# Side-chain recognition between a nanobody and LYR motif-containing protein 2

The target was LYR motif-containing protein 2 from Bdelloidea.

Target sequence: MNQLSLKHFIVRSQVVALYRDIMRTLLKIDDQDYRKEMREWARTEFNRCRKLTDLGEIRTQVALGRRHLNELKLTMQMAS

Starting nanobody, numbered sequentially along the chain: EVQLVESGGGLVQAGGSLRLSCVASGITISDNWMAWYRQPPGNERDWVATIFDGITDYADSVKGRFTVSRDNAKNTLYLQMNSLEPEDTATYYCWDDKYDIWGQGTLVTVSS

Modelled complex:
């Protein structure tokens, strides 16, 4: 694997890792309708990110997604 | 009628292997977010593994030993459990998120 292919592999692996973490978090949502809404949103964003080809844009979307996930986790902890 | 039915549980010695099946009827599972959970005796249900969009994910306690897979032609979800430990003793449940339904469970007992 050349250096460019390695960078693409690493960045795409980060998208998958983020998606896994989002889905684990959504498993904890008790409200079925809210969980379904959030799951469909997450799937749509994941599929959009998989179609992106610019590494900088993908990295930006992963960083934004991590921030949003952390905010969701804090909200769920405060509401519990 | 919509249901999930688990099978393949039983008694096995530590270090052994079992393959659990979850057969769906009345629904198609091919792209659904599905999971395996387990409930050890006297404890709450714990998440074990998920499968969605060609992605699998595992609880740390089973990673590397358990593999979730799906056979769309048979409308069946599988859990391959290797290197079983006594701590894996539990009733195992299949769950489908799209329909929010659970199976009845299949008991796995791992003896030392």
């Amino acid at each position: 694997m050349n250096q460019l292919s390695l960078k693409h592999f690493i960045v795409r692996s980060q998208v998958v890792a983020l998606y896994r973490d989002i889905m684990r978090t959504l498993l904890k949502i008790d409200d079925q309708d809210y969980r379904k809404e959030m799951r469909e949103w997450a799937r749509t964003e994941f599929n959009r990110c998989r179609k992106l080809t610019d590494l900088g844009e993908i990295r930006t979307q992963v960083a934004l997604g991590r921030r949003h996930l952390n905010e969701l986790k804090l909200t769920m902890q405060m509401a519990s | 009628e919509v249901q999930l039915v688990e099978s393949g549980g039983g008694l096995v010695q530590a270090g052994g292997s079992l393959r659990l099946s979850c057969v769906a009827s009345g629904i198609t599972i091919s792209d659904n977010w599905m999971a395996w959970y387990r409930q050890p005796p006297g404890n709450e249900r714990d998440w074990v593994a998920t499968i969605f969009d060609g992605i699998t994910d595992y609880a740390d306690s089973v990673k590397g030993r358990f593999t979730v897979s799906r056979d769309n032609a048979k409308n069946t979800l599988y859990l391959q459990m290797n290197s079983l430990e006594p701590e894996d003793t539990a009733t195992y449940y299949c769950w489908d998120d799209k329909y929010d339904i659970w199976g009845q469970g299949t008991l796995v007992t791992v003896s030392s």

All structures and mutational effects described here were computed, not measured by experiment.

## 1. D31N + D57E + K98L

Prediction placed D31N + D57E + K98L far below the parent, the starting nanobody, and no reliable complex emerged. In CDR2, D57 had lain against target R20 and formed a salt bridge with R24, whereas D31 and K98 only grazed target R43 and R39. Glutamate keeps the charge at 57 but reaches farther, which may have disturbed the fit.

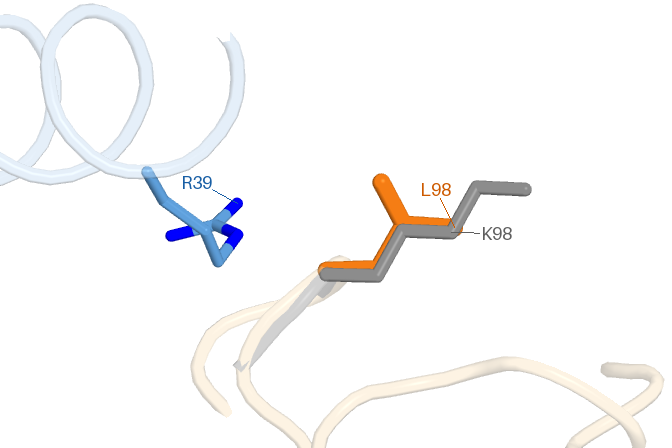
K98L near target R39, overlaid on the parent's pose, with the old side chain gray, the new one orange and target residues blue. Only one of the repeated predictions is pictured each time, with dashes for its possible hydrogen bonds; some don't hold up in repeat predictions, and the text doesn't count them.

## 2. T50I + D57R + D97S

Following T50I + D57R + D97S, the binder was predicted to bind much more weakly, without a dependable pose. T50 had touched target L27. D57 had paired with target R24, and D97, in CDR3, with R35 and R39. Reversing one charge and removing the other plausibly cost both attachments to this arginine-rich surface.

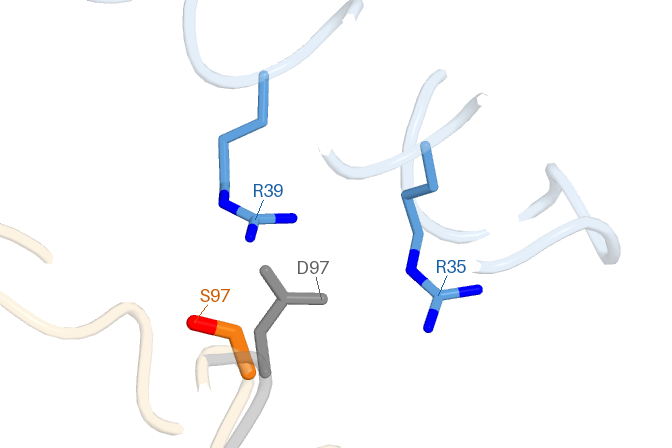
D97S with target R35 and R39, overlaid on the parent's pose.

## 3. D53N + I55D + Y58I

According to the model, D53N + I55D + Y58I likely diminished binding severely, leaving the complex unresolved. D53 had paired with target R43, and Y58 had made a backbone hydrogen bond to R24. I55 had nestled among target V16, Y19, R20 and F46, a largely nonpolar site where a carboxylate would probably be costly to bury.

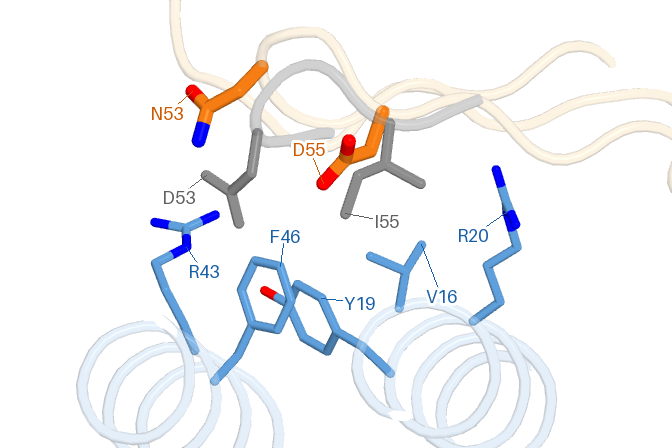
I55D and D53N with target V16, Y19, R20, R43 and F46, overlaid on the parent's pose.

## 4. G54A + K98E + D100K

Within the binder, G54A + K98E + D100K increased the predicted affinity, and this design became the parent. Where K98 had scarcely reached target R39, E98 formed salt bridges with K36 and R39, despite the nearby acidic E40. K100 still lay against target Q32, but gave up the aspartate's bridge to R35 and brought positive charge near R39. Position 54 made no lasting contact in either form, and I55 and D97 lost some packing. The bridges from E98 were the likeliest source of the gain, although no mutation was tested alone.

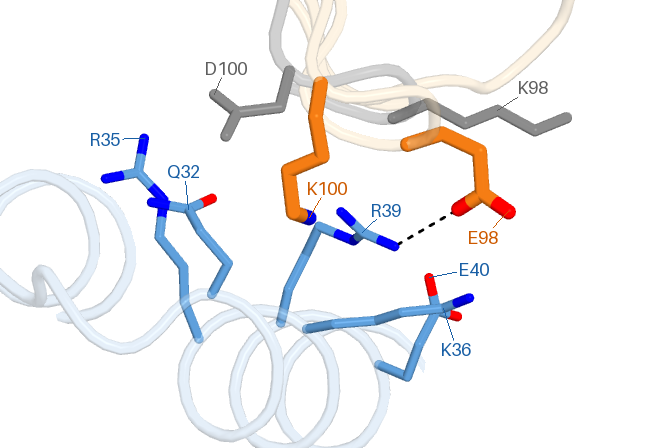
D100K and K98E with target Q32, R35, K36, R39 and E40.

## 5. F52L + D53N

F52L + D53N appeared highly detrimental to predicted binding and gave no trustworthy pose. In the new parent, F52 rested on target M23, R39 and R43, while D53 only brushed R43 and N47. Leucine lacks the flat face that a ring offers to methionine and arginine side chains, which may have mattered more than the lost charge.

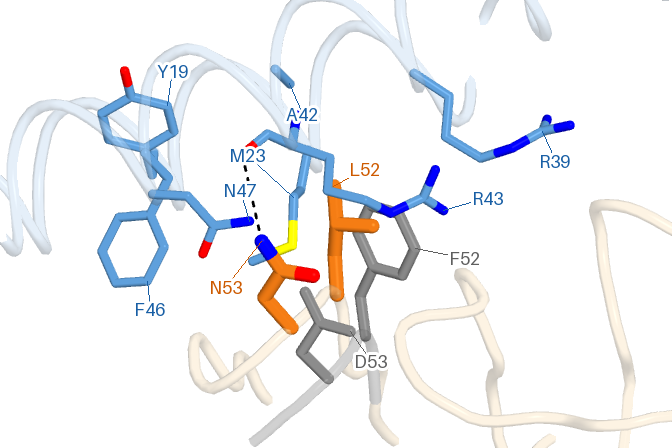
F52L and D53N with target residues including M23, R39, R43 and N47.

## 6. W33Q + T56S + D97Q

For W33Q + T56S + D97Q, the computed verdict was much worse, with no settled binding mode. W33, in CDR1, had spanned target M23, L26, L27, R35 and R39. Glutamine could hardly replace that nonpolar surface, or the charge that D97 offered to R35 and R39. T56 had bonded to target R20 through the backbone, an interaction serine could in principle keep.

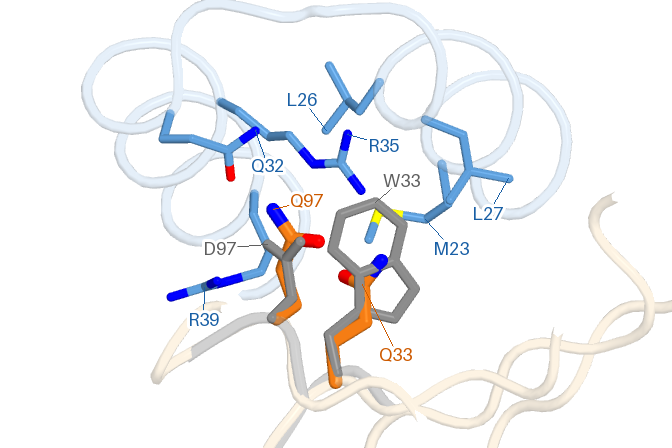
W33Q and D97Q with target M23, L26, L27, Q32, R35 and R39, overlaid on the parent's pose.

## 7. W33F + A54D

The calculation put W33F + A54D about level with the parent, which was retained. F33 kept the tryptophan's packing on target M23, L26, L27 and R39 but lost R35. D54 formed a salt bridge with target R50, where alanine had made no steady contact. Elsewhere, I55 reached target M23, and E98 gained packing on R39 and a bridge to R43. These gains may have offset the smaller ring.

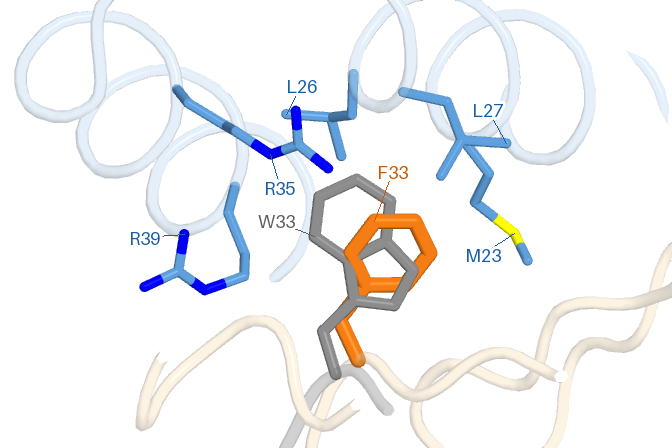
W33F with target M23, L26, L27, R35 and R39.

## 8. W33R + D53V + Y58F

After W33R + D53V + Y58F, the binder was expected to bind more weakly, and its pose shifted. R33 hydrogen-bonded to the backbone of target L27 and I29 and paired with target D30, but left M23 and L26 and sat near the like-charged R35. V53 packed on target R39, and binder D31 paired with R43. F58 lost the tyrosine's backbone bond to target R24, and framework W47 lost R24 and L27. The new polar contacts apparently did not repay the lost packing.

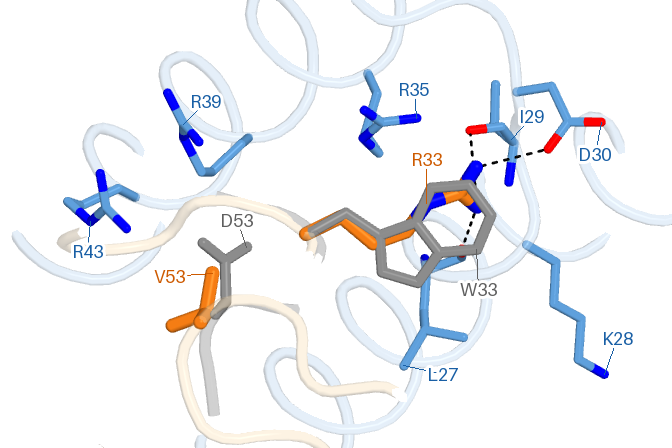
W33R and D53V with target residues including L27, I29, D30, R35 and R39, with the parent overlaid on the new pose.

## 9. F52Y + I55L

The model suggested that F52Y + I55L greatly diminished binding, and it found no convincing pose. F52 had packed on target M23, R39 and R43, and I55 on Y19 and F46. Both mutations were conservative, and these contacts did not readily explain so large a loss. An added hydroxyl or altered branching may have fitted poorly.

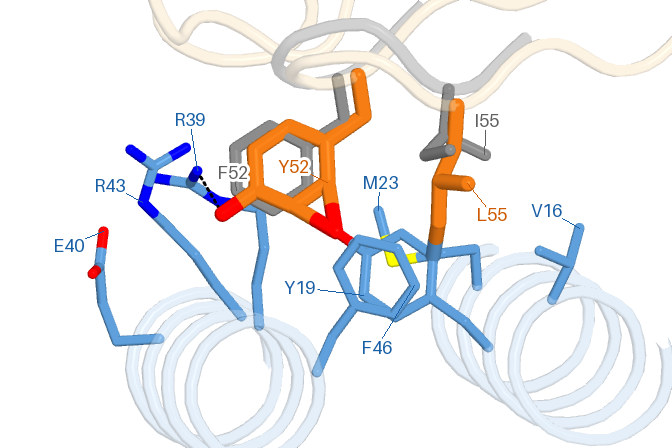
F52Y and I55L with target residues including Y19, M23, R39, R43 and F46.

## 10. F52L + D57W + D97T

The F52L + D57W + D97T change sharply decreased the computed affinity, and the binder's placement became uncertain. It removed the ring over target M23 and the carboxylates that paired with R24, R35 and R39. Any of these losses might have sufficed, as might the bulk of tryptophan beside target R20 and R24.

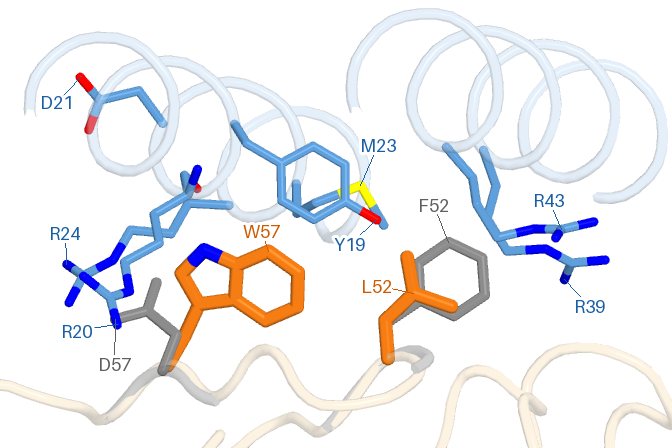
F52L and D57W with target residues including R20, M23, R24, R39 and R43, overlaid on the parent's pose.

## 11. W33M + T50A

In the prediction, W33M + T50A appeared very harmful to binding, yielding no credible complex. W33 and T50 had both packed on target L27, and W33 had also covered M23 and L26. The replacements were nonpolar but smaller, suggesting that this patch needed size and shape as well as hydrophobicity.

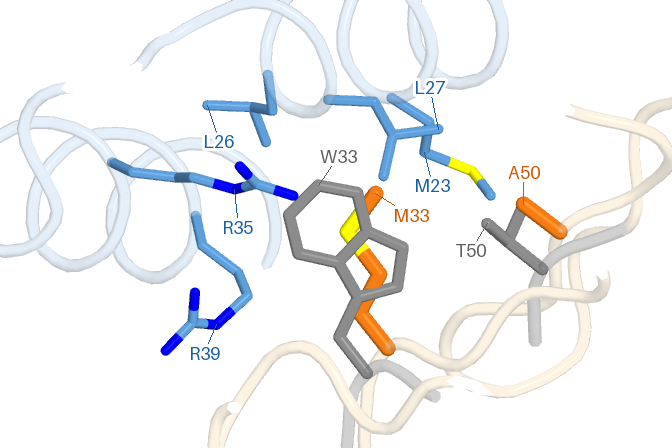
W33M and T50A with target M23, L26, L27, R35 and R39.

## 12. T50R + F52M

The modelled result for T50R + F52M was far worse. R50 of the binder still touched target L27 but placed a positive charge near R24. M52 kept target M23 while losing the ring's contacts with R39 and R43. W47 came away from target R24 and L27, and W33 from R35. Repulsion and thinner packing probably outweighed the new contacts of D53 with target Y19 and of I55 with R20.

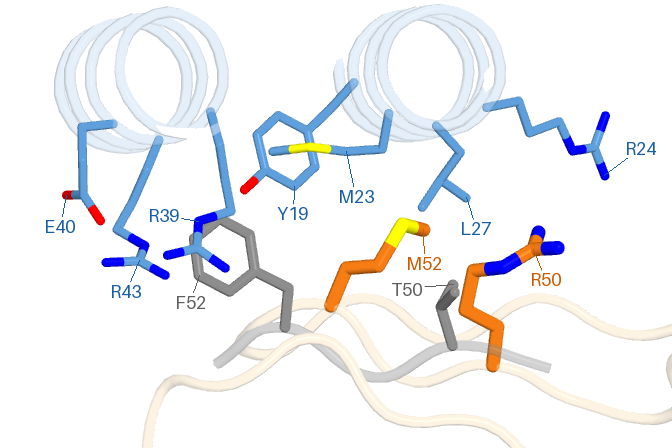
F52M and T50R with target residues including M23, R24, L27, R39 and R43.

## 13. W33F + D53G + D57T

Modelling ranked W33F + D53G + D57T far below the parent and could not position the binder with confidence. Threonine could not maintain the salt bridge from D57 to target R24, and glycine removed a side chain lying near R43 and N47. W33F, on the patch around target L27, had been tolerated in design 7, though alongside A54D.

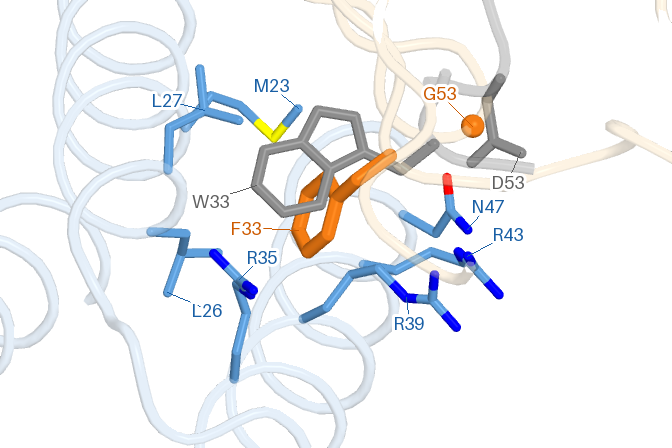
W33F and D53G with target M23, L26, L27, R35, R39, R43 and N47.

## 14. S30K + A54G + E98K

With S30K + A54G + E98K, the binder was predicted to bind far more weakly. Positions 30 and 54 had no steady target contact before or after. K98 had none either, whereas E98 had bridged to target K36 and R39. This supported the value of an acid at 98, although the other mutations could have acted through loop shape or overall charge.

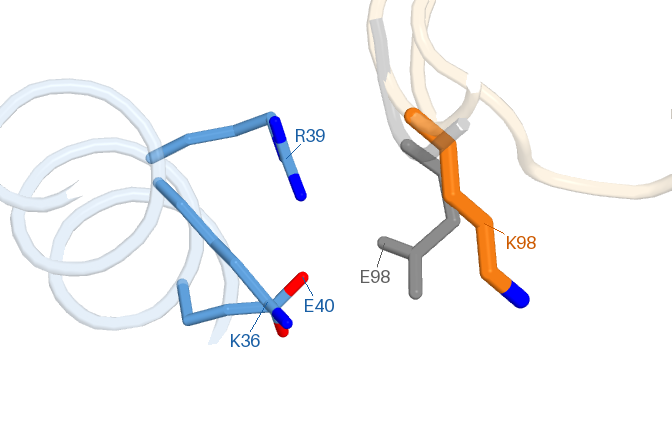
E98K with target K36, R39 and E40.

## 15. W33F + D53G

By the model's account, W33F + D53G likely weakened binding greatly, again without a reliable pose. The loss in design 13 therefore did not require D57T. D53 had only slight contact with target R43 and N47, so contacts alone explained little. Glycine may have loosened CDR2, or the smaller ring at 33 may have needed the support of A54D.

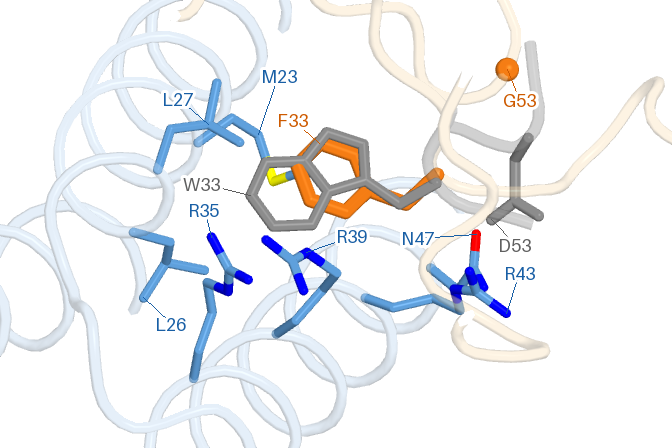
W33F and D53G with target residues including M23, L27, R39, R43 and N47.

## 16. D53I + Y58E

The D53I + Y58E change greatly increased the predicted affinity, and this design became the parent. I53 packed on target R43 and F46, where aspartate had made only glancing contact with R43 and N47. I55 regained target V16 and R20, and F52 exchanged R39 for A42. E58 kept the backbone hydrogen bond to target R24 and added negative charge near a basic surface, though no salt bridge of its own. A larger nonpolar cluster around F46 and better charge complementarity could both have contributed.

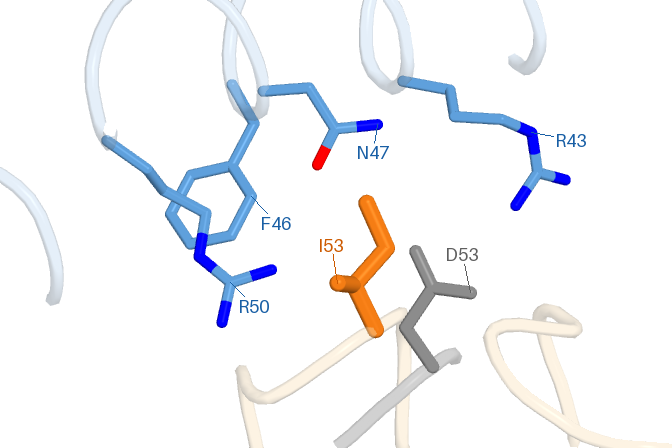
D53I with target R43, F46, N47 and R50.

## 17. D57V + A59P

D57V + A59P appeared strongly detrimental to modelled binding. V57 packed on target R20, M23 and R24 but could not keep the salt bridge to R24, and P59 lost alanine's faint contact with that residue. E58 gained a bridge to target R20, and F52 and I55 added packing, but W33, W47 and T50 lost R35, R24 and L27, respectively. The missing charge or proline's backbone constraint may have unsettled the interface.

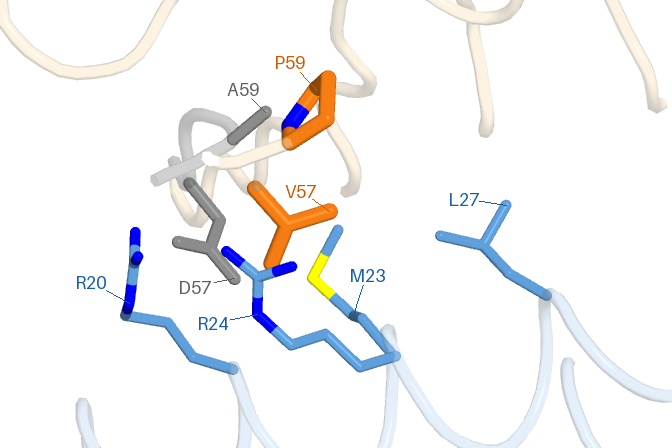
D57V and A59P with target R20, M23, R24 and L27.

## 18. D31N + D57G

For D31N + D57G, the prediction was much worse, with no well-defined complex. Binder D31 had made a backbone hydrogen bond to target R43, which asparagine might have preserved. Glycine at 57 could provide neither the packing on target R20 nor the bridge to R24, making it the likelier cause.

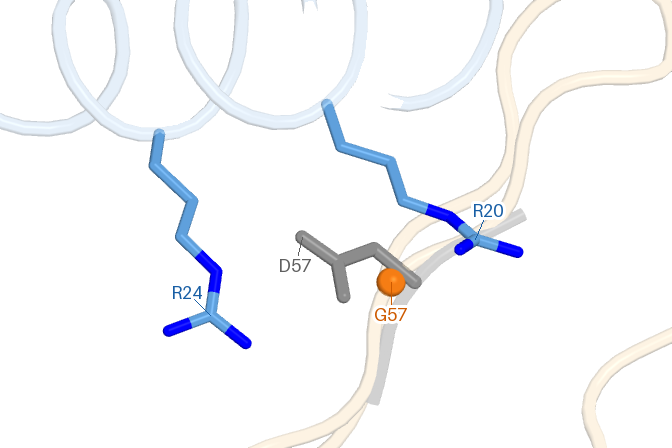
D57G with target R20 and R24, overlaid on the parent's pose.

## 19. D31R + I53M + D97Q

Computation placed D31R + I53M + D97Q far below the parent and gave no dependable pose. Arginine at 31 would have brought positive charge toward target R43, and methionine replaced the branched side chain that fitted against R43 and F46. Glutamine removed the charge with which D97 had engaged target R35 and R39. Each was a plausible liability.

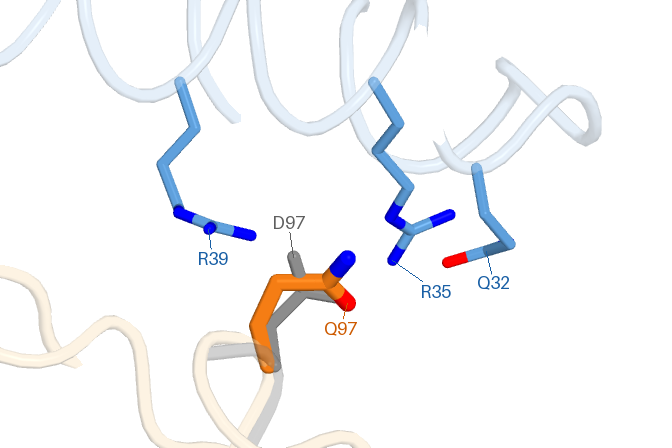
D97Q with target Q32, R35 and R39, overlaid on the parent's pose.

## What the predictions favor

The best design was design 16, which carried D53I + G54A + Y58E + K98E + D100K. It was predicted to bind far better than the starting nanobody, with a confidently modelled interface.

Final sequence: EVQLVESGGGLVQAGGSLRLSCVASGITISDNWMAWYRQPPGNERDWVATIFIAITDEADSVKGRFTVSRDNAKNTLYLQMNSLEPEDTATYYCWDDEYKIWGQGTLVTVSS

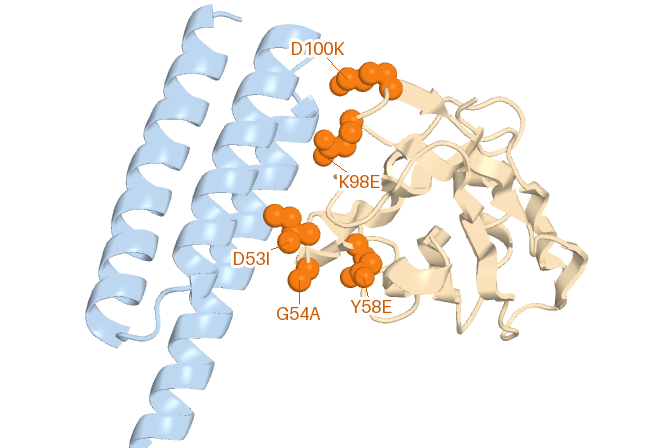
The final complex, with the target pale blue, the binder pale orange and the side chains that differ from the start shown as orange spheres.

The predictions favored nonpolar packing on the target's helices, flanked by acids facing its arginines. Binder W33, W47, T50 and F52 covered the patch around target M23, L26 and L27. A large aromatic suited position 33, where phenylalanine held level only alongside A54D, and phenylalanine suited 52. Isoleucines at 53 and 55 met at target F46, with I55 extending to V16, Y19 and R20.

Among the acids, D57 paired with target R24, as did framework D60, while D97 paired with R35 and R39, and E98 with R39 and R43. Every design that replaced D57 or D97 fared far worse, even with glutamate at 57. Positions 31, 56 and 58 contributed backbone hydrogen bonds.

The predictions discouraged removing these acids, shrinking the aromatic core, placing a charge at 55 or glycine at 53, and adding positive charge near target R24, although K100 was accommodated beside Q32, R35 and R39. Because every design combined mutations, these preferences remained inferences about individual positions.